The target is a KANL3/Tex30 alpha/beta hydrolase-like domain-containing protein from unclassified Chloroflexota.

Target sequence: MKRAAVLAPGYGGTAEQPILRALASQLEPFEIASRAITFRTRGIRPSKDYVSEIEDMRTTRDALRGKGYERIALVGRSFGGRIAAFLAEREPPDALVILGHPIAPPKRPRPRDESALAAMVCPTLVVQGDRDELGPFAVLERIAAKNPRIDLVRIAGAGHDFGAREPEAVGGAARWLDSVLR

Starting minibinder sequence: MPAFLDPSRSYDEQRRGARAELDDARRRVERAGLSPALERELLELLDAARDAVNDTDDADLLLRVYYVEGPDSYAGIFRRVDDVLARQARAA

Here is the predicted structure of the unmutated complex.
């Protein structure tokens, strides 16, 4: 069975963002192909309703289906996790992974992002630093308590960029994907 | 190069610095006595920039977004705010 993951970067990021390359490397031993994308978005504003960013992920997912991949995960780092969740809400993948969800930045509630996670029907992993200022762990705990499809993994002492704990976050995500995409 | 884009700092620290500069600009706009329509326009731009800072996950890309030409770049937004505030101060 051919398995793949679409990897989306943080806002303004490219397919070469180091955390995505690290995940792709960790997926290789499990024979899970990876395709990292670069969003077409330019400037300080994403497209209206994230249409272009969602389409960038959808196009890569569809290309993988055309190559015969039968299990396809959506994976997003930060902003890319938001886009992955928005696509997954409408068109459920075989799995969803979010590496650091910026669910509620300082003075910026994101009720649409909360609603998308609450509505998720596919196996979903959220890997979150418990000092992540952009996504307070307690907010994600409340959502995960109400949606059994969500596995929430705490990275103790980590902020949004995971820092020295990135190998733990990435390695855990890779093992989780291997198990879920069986 | 803006002081908050110091590559020796963590990306969380750079994000905090960028937010602090945007929050300061927001306060200056709110205090300037601008027309309601102009104030709303500038605050909406500053809020969009703040959202982008919260979503931008790479210091190199935050730098690129800062120097992209046009009114929607960080540099463009700060330049516009500074120009509007200078004009308002001269009129007062």
């Amino acid at each position: 069975m051919k398995r793949a993951a679409v990897l989306a970067p943080g806002y303004g990021g490219t397919a070469e963002q180091p955390i995505l390359r690290a995940l792709a490397s960790q997926l290789e031993p499990f024979e899970i192909a990876s395709r990292a994308i670069t969003f077409r978005t330019r400037g300080i504003r994403p497209s209206k309703d994230y249409v272009s960013e969602i389409e960038d992920m959808r196009t890569t997912r569809d290309a993988l289906r055309g190559k015969g991949y039968e299990r396809i995960a959506l994976v997003g780092r930060s902003f890319g996790g938001r886009i992955a969740a928005f696509l997954a809400e409408r068109e459920p993948p075989d799995a969803l992974v979010i590496l650091g969800h910026p669910i509620a930045p300082p003075k910026r509630p994101r009720p649409r992002d909360e609603s998308a996670l609450a509505a998720m029907v596919c196996p979903t992993l959220v890997v979150q630093g418990d000092r992540d200022e952009l996504g307070p762990f307690a907010v994600l705990e409340r959502i995960a308590a109400k949606n059994p499809r969500i596995d929430l993994v705490r990275i103790a002492g980590a902020g949004h960029d995971f820092g020295a704990r990135e190998p733990e976050a990435v390695g855990g995500a890779a093992r989780w994907l291997d198990s879920v995409l069986r | 190069m803006p002081a908050f884009l110091d590559p020796s700092r963590s990306y969380d620290e750079q994000r905090r610095g960028a937010r602090a500069e945007l929050d300061d600009a927001r306060r200056r706009v709110e205090r300037a006595g601008l027309s309601p329509a102009l104030e709303r326009e500038l605050l909406e731009l500053l809020d969009a920039a703040r959202d982008a800072v919260n979503d931008t996950d790479d210091a190199d890309l935050l730098l690129r977004v800062y120097y992209v030409e046009g009114p929607d770049s960080y540099a463009g937004i700060f330049r516009r705010v500074d120009d509007v505030l200078a004009r308002q101060a001269r009129a007062a």

All structures and changes in binding described here are computed predictions rather than measurements.

## Asn54Ile

What happens when Asn54Ile is made in helix 2 of the starting binder?

The mutation is predicted to impair binding severely. Asn54 rests against the target's Pro105 and Leu134, whereas the isoleucine design cannot be placed reliably on the target. Those nonpolar neighbours might seem to suit isoleucine, but its branch close to the backbone may fit poorly between them. The starting binder remains the parent, meaning the best design so far and the one each new mutation is made on.

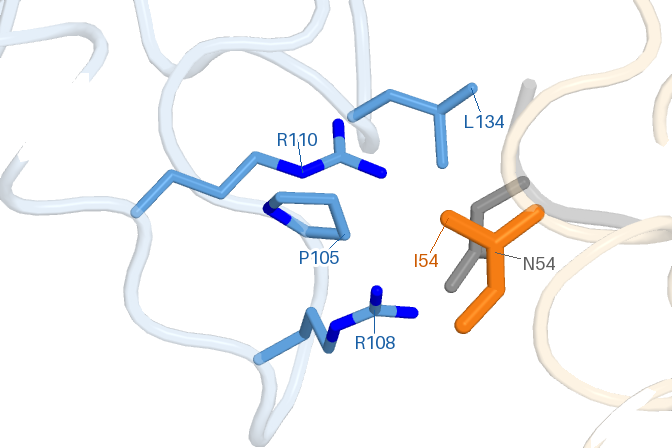
Asn54Ile near target Pro105 and Leu134, with the old side chain in gray, the new one in orange and target residues in blue. In every panel, a dashed line is a polar contact in that particular model; only those that persist from model to model count as bonds in the text.

## Asp55His

One residue further along helix 2, how does Asp55His fare?

It comes out far behind in the prediction. The parent's Asp55 forms salt bridges with target Arg82 and Arg110 and lies against target Tyr11 and Phe79, while its backbone hydrogen-bonds to the backbone of that tyrosine. With histidine, no dependable binding arrangement emerges. A mostly neutral ring is probably a poor substitute for a carboxylate beside positively charged arginines.

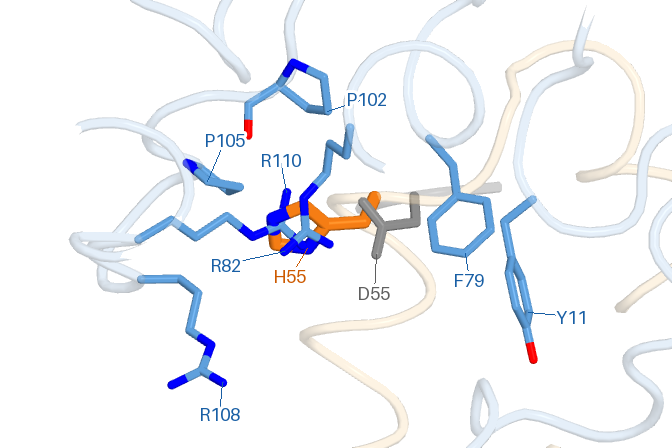
Asp55His laid onto the parent's pose, among target Tyr11, Phe79, Arg82 and Arg110.

## Asp55Tyr

What does Asp55Tyr do at the same position?

This design is predicted to bind much worse than the parent. Tyrosine could in principle stack with the target's Tyr11 or Phe79, but there is no trustworthy model of the complex to support that. It gives up the charge that pairs with the target's arginines, and its large ring may also crowd the site.

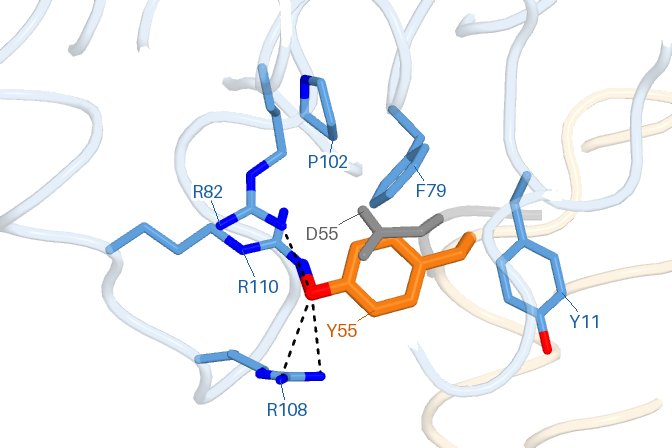
Asp55Tyr with target Tyr11, Phe79, Arg82, Arg108 and Arg110.

## Asp55Met

How does a flexible side chain, introduced by Asp55Met, compare with the parent's aspartate?

Predicted binding is greatly impaired, and the binder's placement becomes uncertain. Methionine can bend around its neighbours more easily than a ring can, yet it cannot replace the salt bridges to target Arg82 and Arg110. This suggests that ring shape alone does not account for the histidine and tyrosine results.

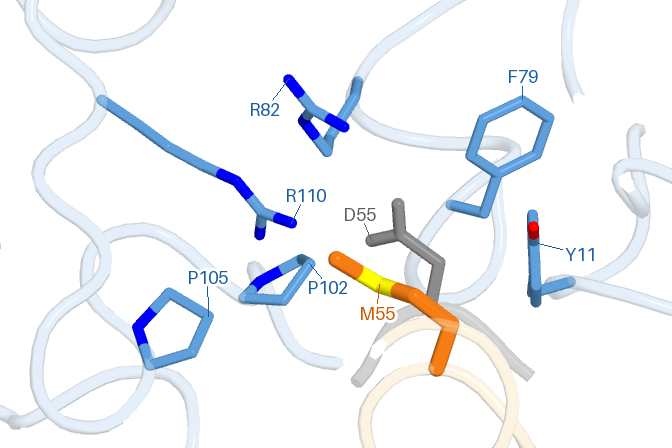
Asp55Met beside target Tyr11, Phe79, Arg82 and Arg110.

## Asp55Gly

What if Asp55Gly removes the side chain altogether?

The design falls far behind the parent in the prediction, with no well-defined position on the target. Glycine cannot crowd anything and still has the backbone groups that could bond to target Tyr11, so the missing carboxylate is a likely cause. Glycine's flexibility may also loosen the end of helix 2.

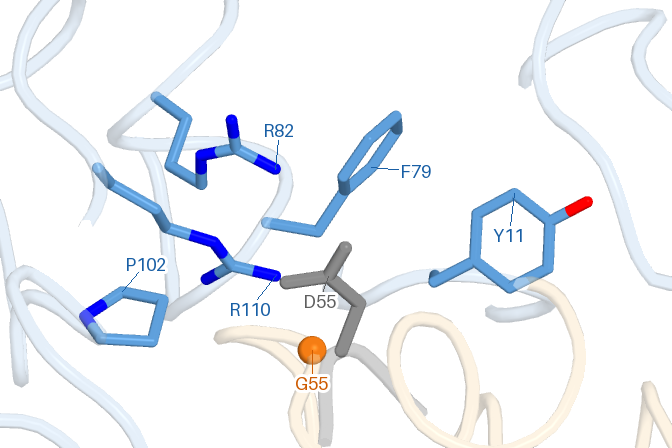
Asp55Gly superimposed on the parent's pose, with target Tyr11, Phe79, Arg82 and Arg110.

## Arg16Asp

In helix 1 of the binder, what follows from the charge reversal Arg16Asp?

Much worse binding is predicted. Arg16 lies along the target's Glu133 and forms a salt bridge with it, while the aspartate design yields no reliable complex. The likely explanation is that a long, positive side chain gives way to a short, negative one, removing an attraction and possibly adding repulsion. The parent keeps Arg16.

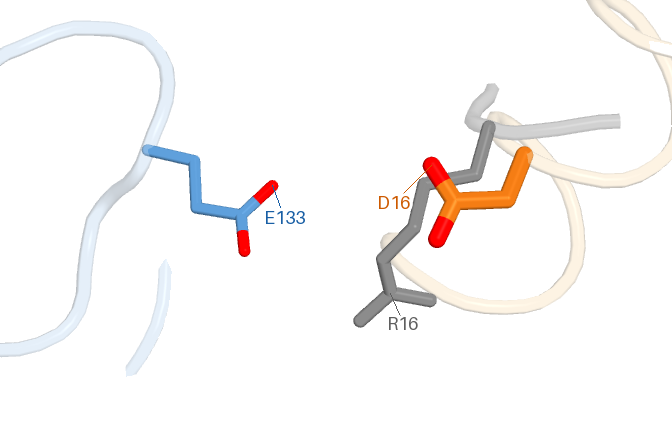
Arg16Asp and the target's Glu133.

## Asp57His

What is the effect of Asp57His, in the binder's loop between helices 2 and 3?

It is predicted to impair binding. Asp57 hydrogen-bonds to target Gln17, sits against target Arg77 and Ser78, and makes a salt bridge with that arginine. The histidine design has no settled placement, so its contacts are unknown. One plausible reading is that the ring is too bulky for a loop lying this close to the target. The parent is unchanged.

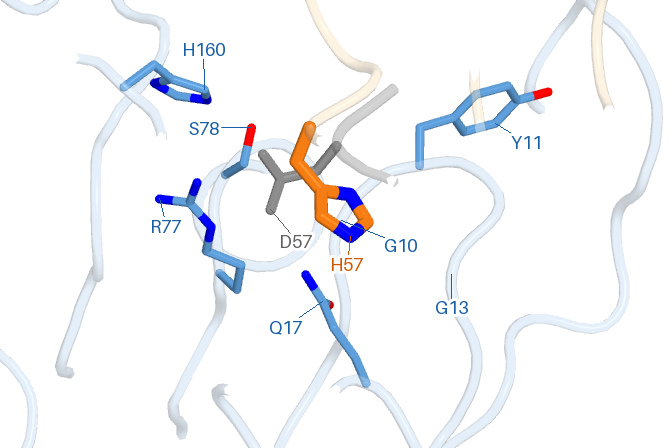
Asp57His surrounded by target Gln17, Arg77, Ser78 and His160.

## Asp55Val

Back in helix 2, how does the binder respond to Asp55Val?

It is predicted to bind far worse, and no convincing complex is modelled. Valine is close to aspartate in size, but it is nonpolar and branches next to the backbone. It offers nothing to pair with target Arg82 and Arg110, which suggests that filling roughly the same space is not enough.

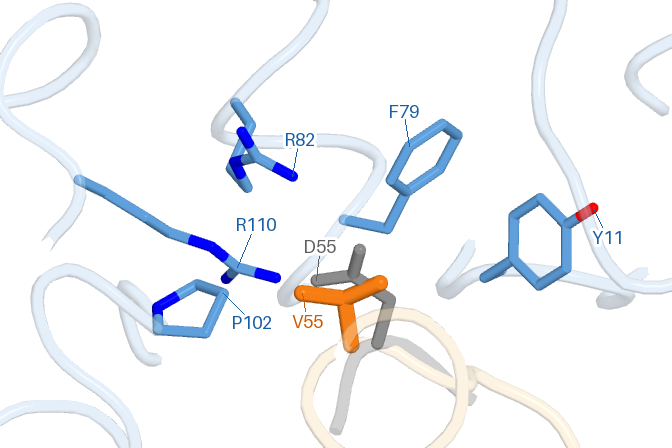
Asp55Val placed on the parent's pose, near target Tyr11, Phe79, Arg82 and Arg110.

## Asp55Lys

Where does Asp55Lys stand relative to the parent?

The prediction puts it a long way behind, and leaves its binding arrangement unresolved. Lysine brings a positive charge to the place where aspartate pairs with target Arg82 and Arg110, so repulsion is likely. Aromatic, flexible, tiny, branched and basic replacements all lack the negative charge, and that shared loss is the simplest explanation for their results. Asp55 stays.

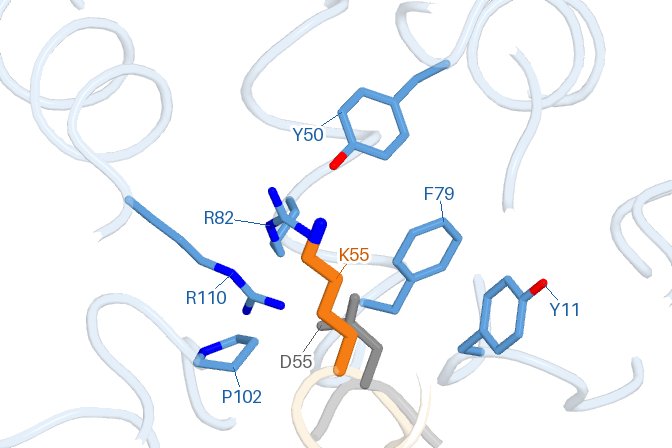
Asp55Lys overlaid on the parent's pose, with target Tyr11, Tyr50, Phe79, Arg82 and Arg110.

## Asp12Leu

What comes of Asp12Leu, which exchanges an acid for a hydrophobic residue in helix 1?

The mutation is predicted to impair binding sharply and is not kept. Asp12 only grazes the target's Gly159 and His160, yet the leucine design cannot be positioned with any certainty. Such slight contacts do not explain so large an effect.

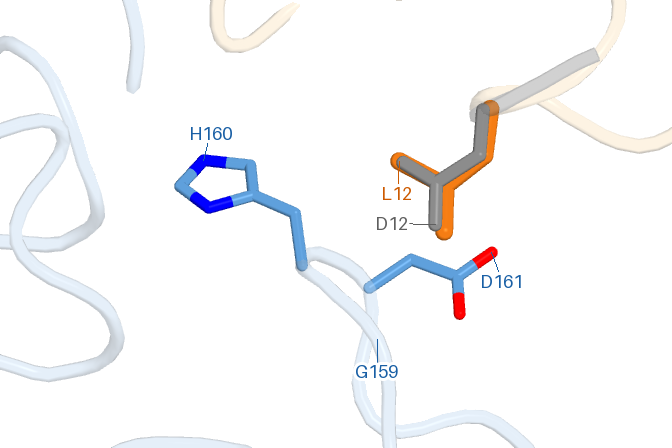
Asp12Leu laid onto the parent's pose, beside target Gly159, His160 and Asp161.

## Asp72Trp

How does Asp72Trp, in the loop before the binder's helix 4, affect the design?

It comes out behind the parent in the prediction. Asp72 makes only glancing contact with target Ile44 and Arg45. Tryptophan might be expected to cover a nonpolar residue such as Ile44, but the mutant gives no reliable picture of binding. Losing a negative charge near Arg45 could matter, though the contacts leave the cause open.

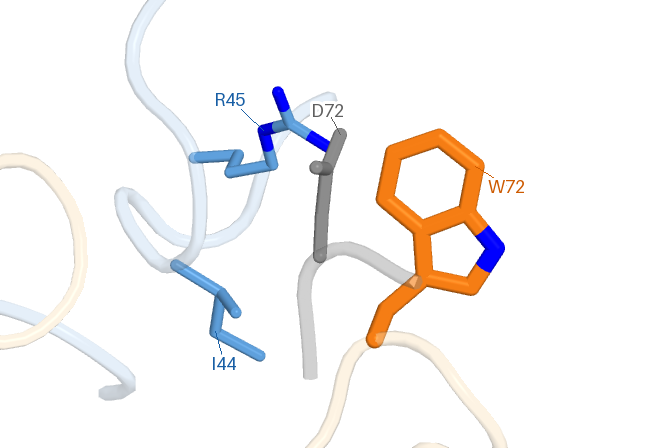
Asp72Trp next to target Ile44 and Arg45.

## Asp57Ser

What does Asp57Ser do in the loop that follows helix 2?

It is predicted to improve binding greatly. Ser57 keeps the hydrogen bond to target Gln17 and still lies against target Arg77. It gives up the salt bridge to Arg77 and the packing against target Ser78, but gains a backbone hydrogen bond to Arg77. Since histidine fares poorly here, the inference is that a small polar side chain lets the loop settle and that the charge is dispensable.

Contacts also shift in helix 1, and these may contribute. The binder's own Tyr11 now meets target His160 and Asp161, and binder Arg15 gains a salt bridge to target Glu133 as binder Arg19 loses its own. This design becomes the parent.

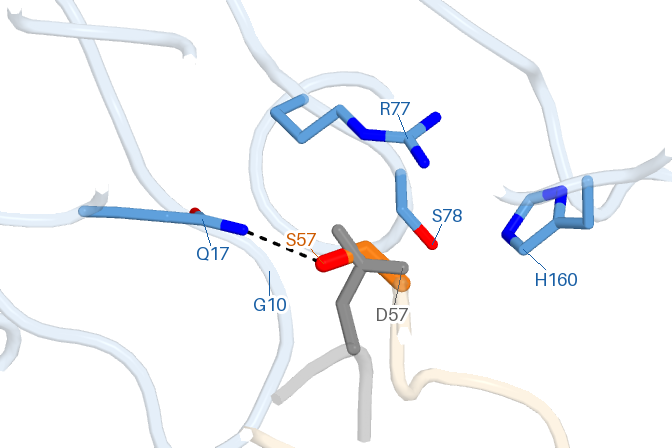
Asp57Ser with target Gly10, Gln17, Arg77, Ser78 and His160.

## Asp51Leu

With Ser57 in place, what results from Asp51Leu in helix 2?

The design is predicted to bind much worse than its new parent. Asp51 forms salt bridges with target Arg108 and Arg110, and with leucine there the complex is no longer well defined. Leucine suits a helix, so the lost charge pairing is a likelier cause than a disturbed backbone. Asp51 is retained.

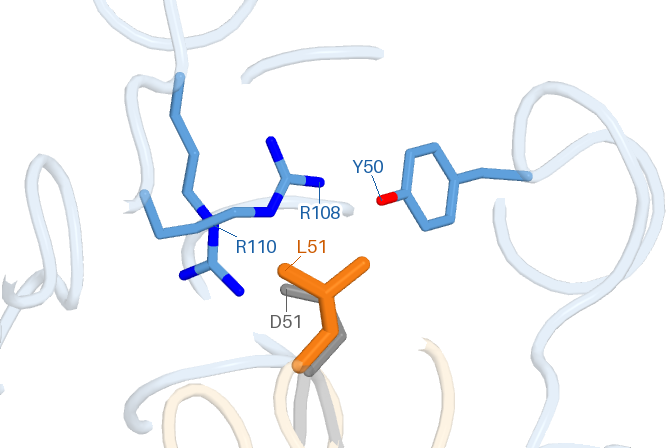
Asp51Leu superimposed on the parent's pose, near target Tyr50, Arg108 and Arg110.

## Tyr74Ile

In the binder's helix 4, how does Tyr74Ile fare?

It comes out ahead in the prediction. Tyr74 leans on target Ile44 in the starting binder but only brushes it in the Ser57 parent, and Ile74 makes similarly light contact. No new interaction explains the gain. A smaller nonpolar side chain may simply sit more comfortably at this edge of the interface. The mutation is carried forward, so the parent is now Asp57Ser/Tyr74Ile.

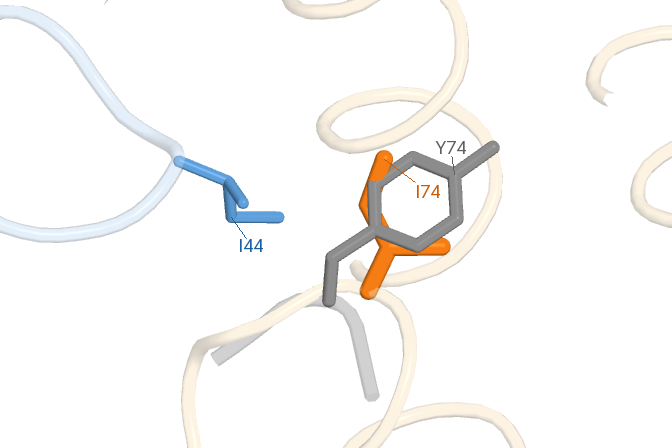
Tyr74Ile and the target's Ile44.

## Ala48Pro

What happens when Ala48Pro is introduced within helix 2?

Binding is predicted to be far worse than the parent's. Ala48 touches target Arg45, and Pro48 keeps that contact while also reaching target Ile44. A close approach of like charges, between binder Asp12 and target Glu133, disappears as well. These changes look favorable and do not explain the result. Proline lacks the backbone amide hydrogen that a helix uses for hydrogen bonding, so strain in helix 2 is a plausible cause. Ala48 stays.

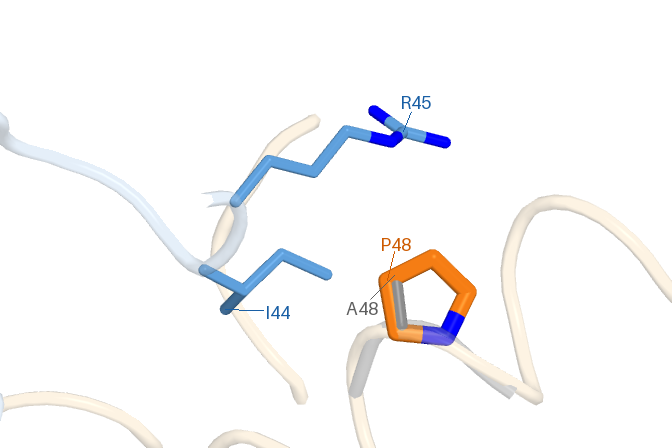
Ala48Pro alongside target Ile44 and Arg45.

## Leu45Ala

About a turn earlier in the same helix, what difference does Leu45Ala make?

Predicted binding is essentially unchanged. Leucine and alanine both just skim target Ile44 and Arg45, so shortening the side chain probably costs little at the interface. A salt bridge appears between binder Asp72 and target Arg45, but it brings no clear net advantage, and the parent keeps Leu45.

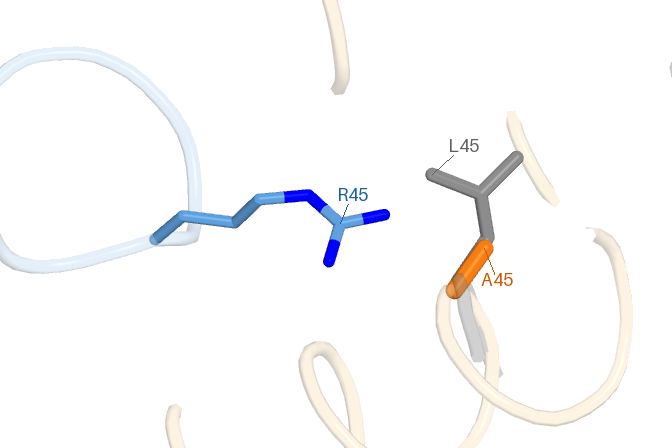
Leu45Ala in the binder, near Arg45 of the target.

## Arg19Pro

How does Arg19Pro, in helix 1, compare with the parent?

This design comes out far behind in the prediction and is set aside. Arg19 rests against target Pro106, whereas the proline design has no dependable placement. Proline lacks arginine's reach and may also distort the helix that presents binder Arg15 and Arg16 to target Glu133. This mutation cannot separate the two effects.

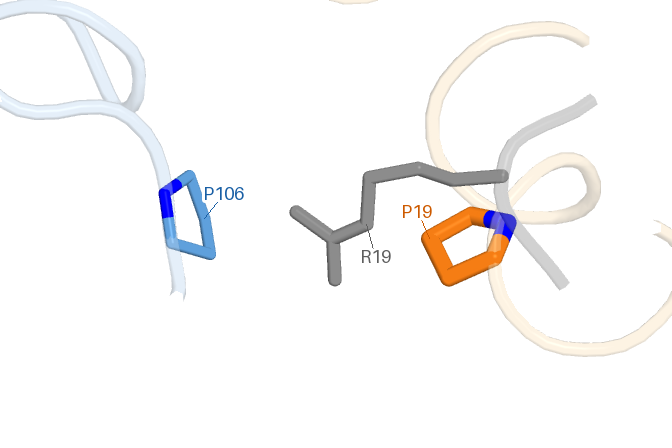
Arg19Pro and the target's Pro106.

## The best design and what the target favors

The best design in the series is Asp57Ser/Tyr74Ile, which is predicted to bind far better than the starting binder.

Its sequence: MPAFLDPSRSYDEQRRGARAELDDARRRVERAGLSPALERELLELLDAARDAVNDTSDADLLLRVYYVEGPDSIAGIFRRVDDVLARQARAA

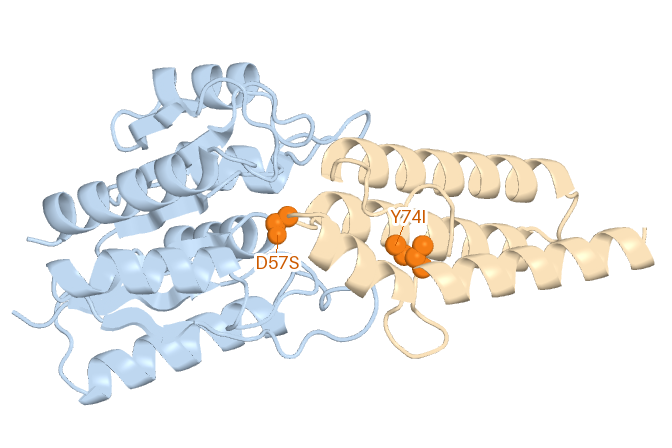
The whole final complex, with the target in pale blue, the binder in pale orange and the side chains changed by Asp57Ser/Tyr74Ile as orange spheres.

The predictions favor a binder that matches the target's charged patches. On helix 2, acidic side chains at positions 51 and 55 face the cluster of target Arg82, Arg108 and Arg110, and every replacement tried for either aspartate is predicted to impair binding severely. On helix 1, the arginines at positions 15 and 16 pair with target Glu133, although only position 16 is tested by mutation.

Between these patches, fit appears to matter. Binder position 57 favors a small, polar serine that hydrogen-bonds near target Gln17 and Arg77, and position 54 favors asparagine over isoleucine against target Pro105 and Leu134. At position 74, isoleucine is preferred to tyrosine despite its slight contact. The modelled interface also has binder Tyr11 against target His160 and Asp161, binder Leu61 against the target's glycine-rich loop, and binder Ala52, Val65 and Ile77 around target Tyr11 and Ile44, though none of these binder positions is varied.

The predictions argue against removing or reversing the paired charges at binder positions 16, 51 and 55, placing a bulky ring at 57, or putting proline into the helices at 19 or 48. They also favor keeping Asp12 and Asp72 over the large hydrophobic residues tried there, even though both aspartates lie at the fringe of the interface.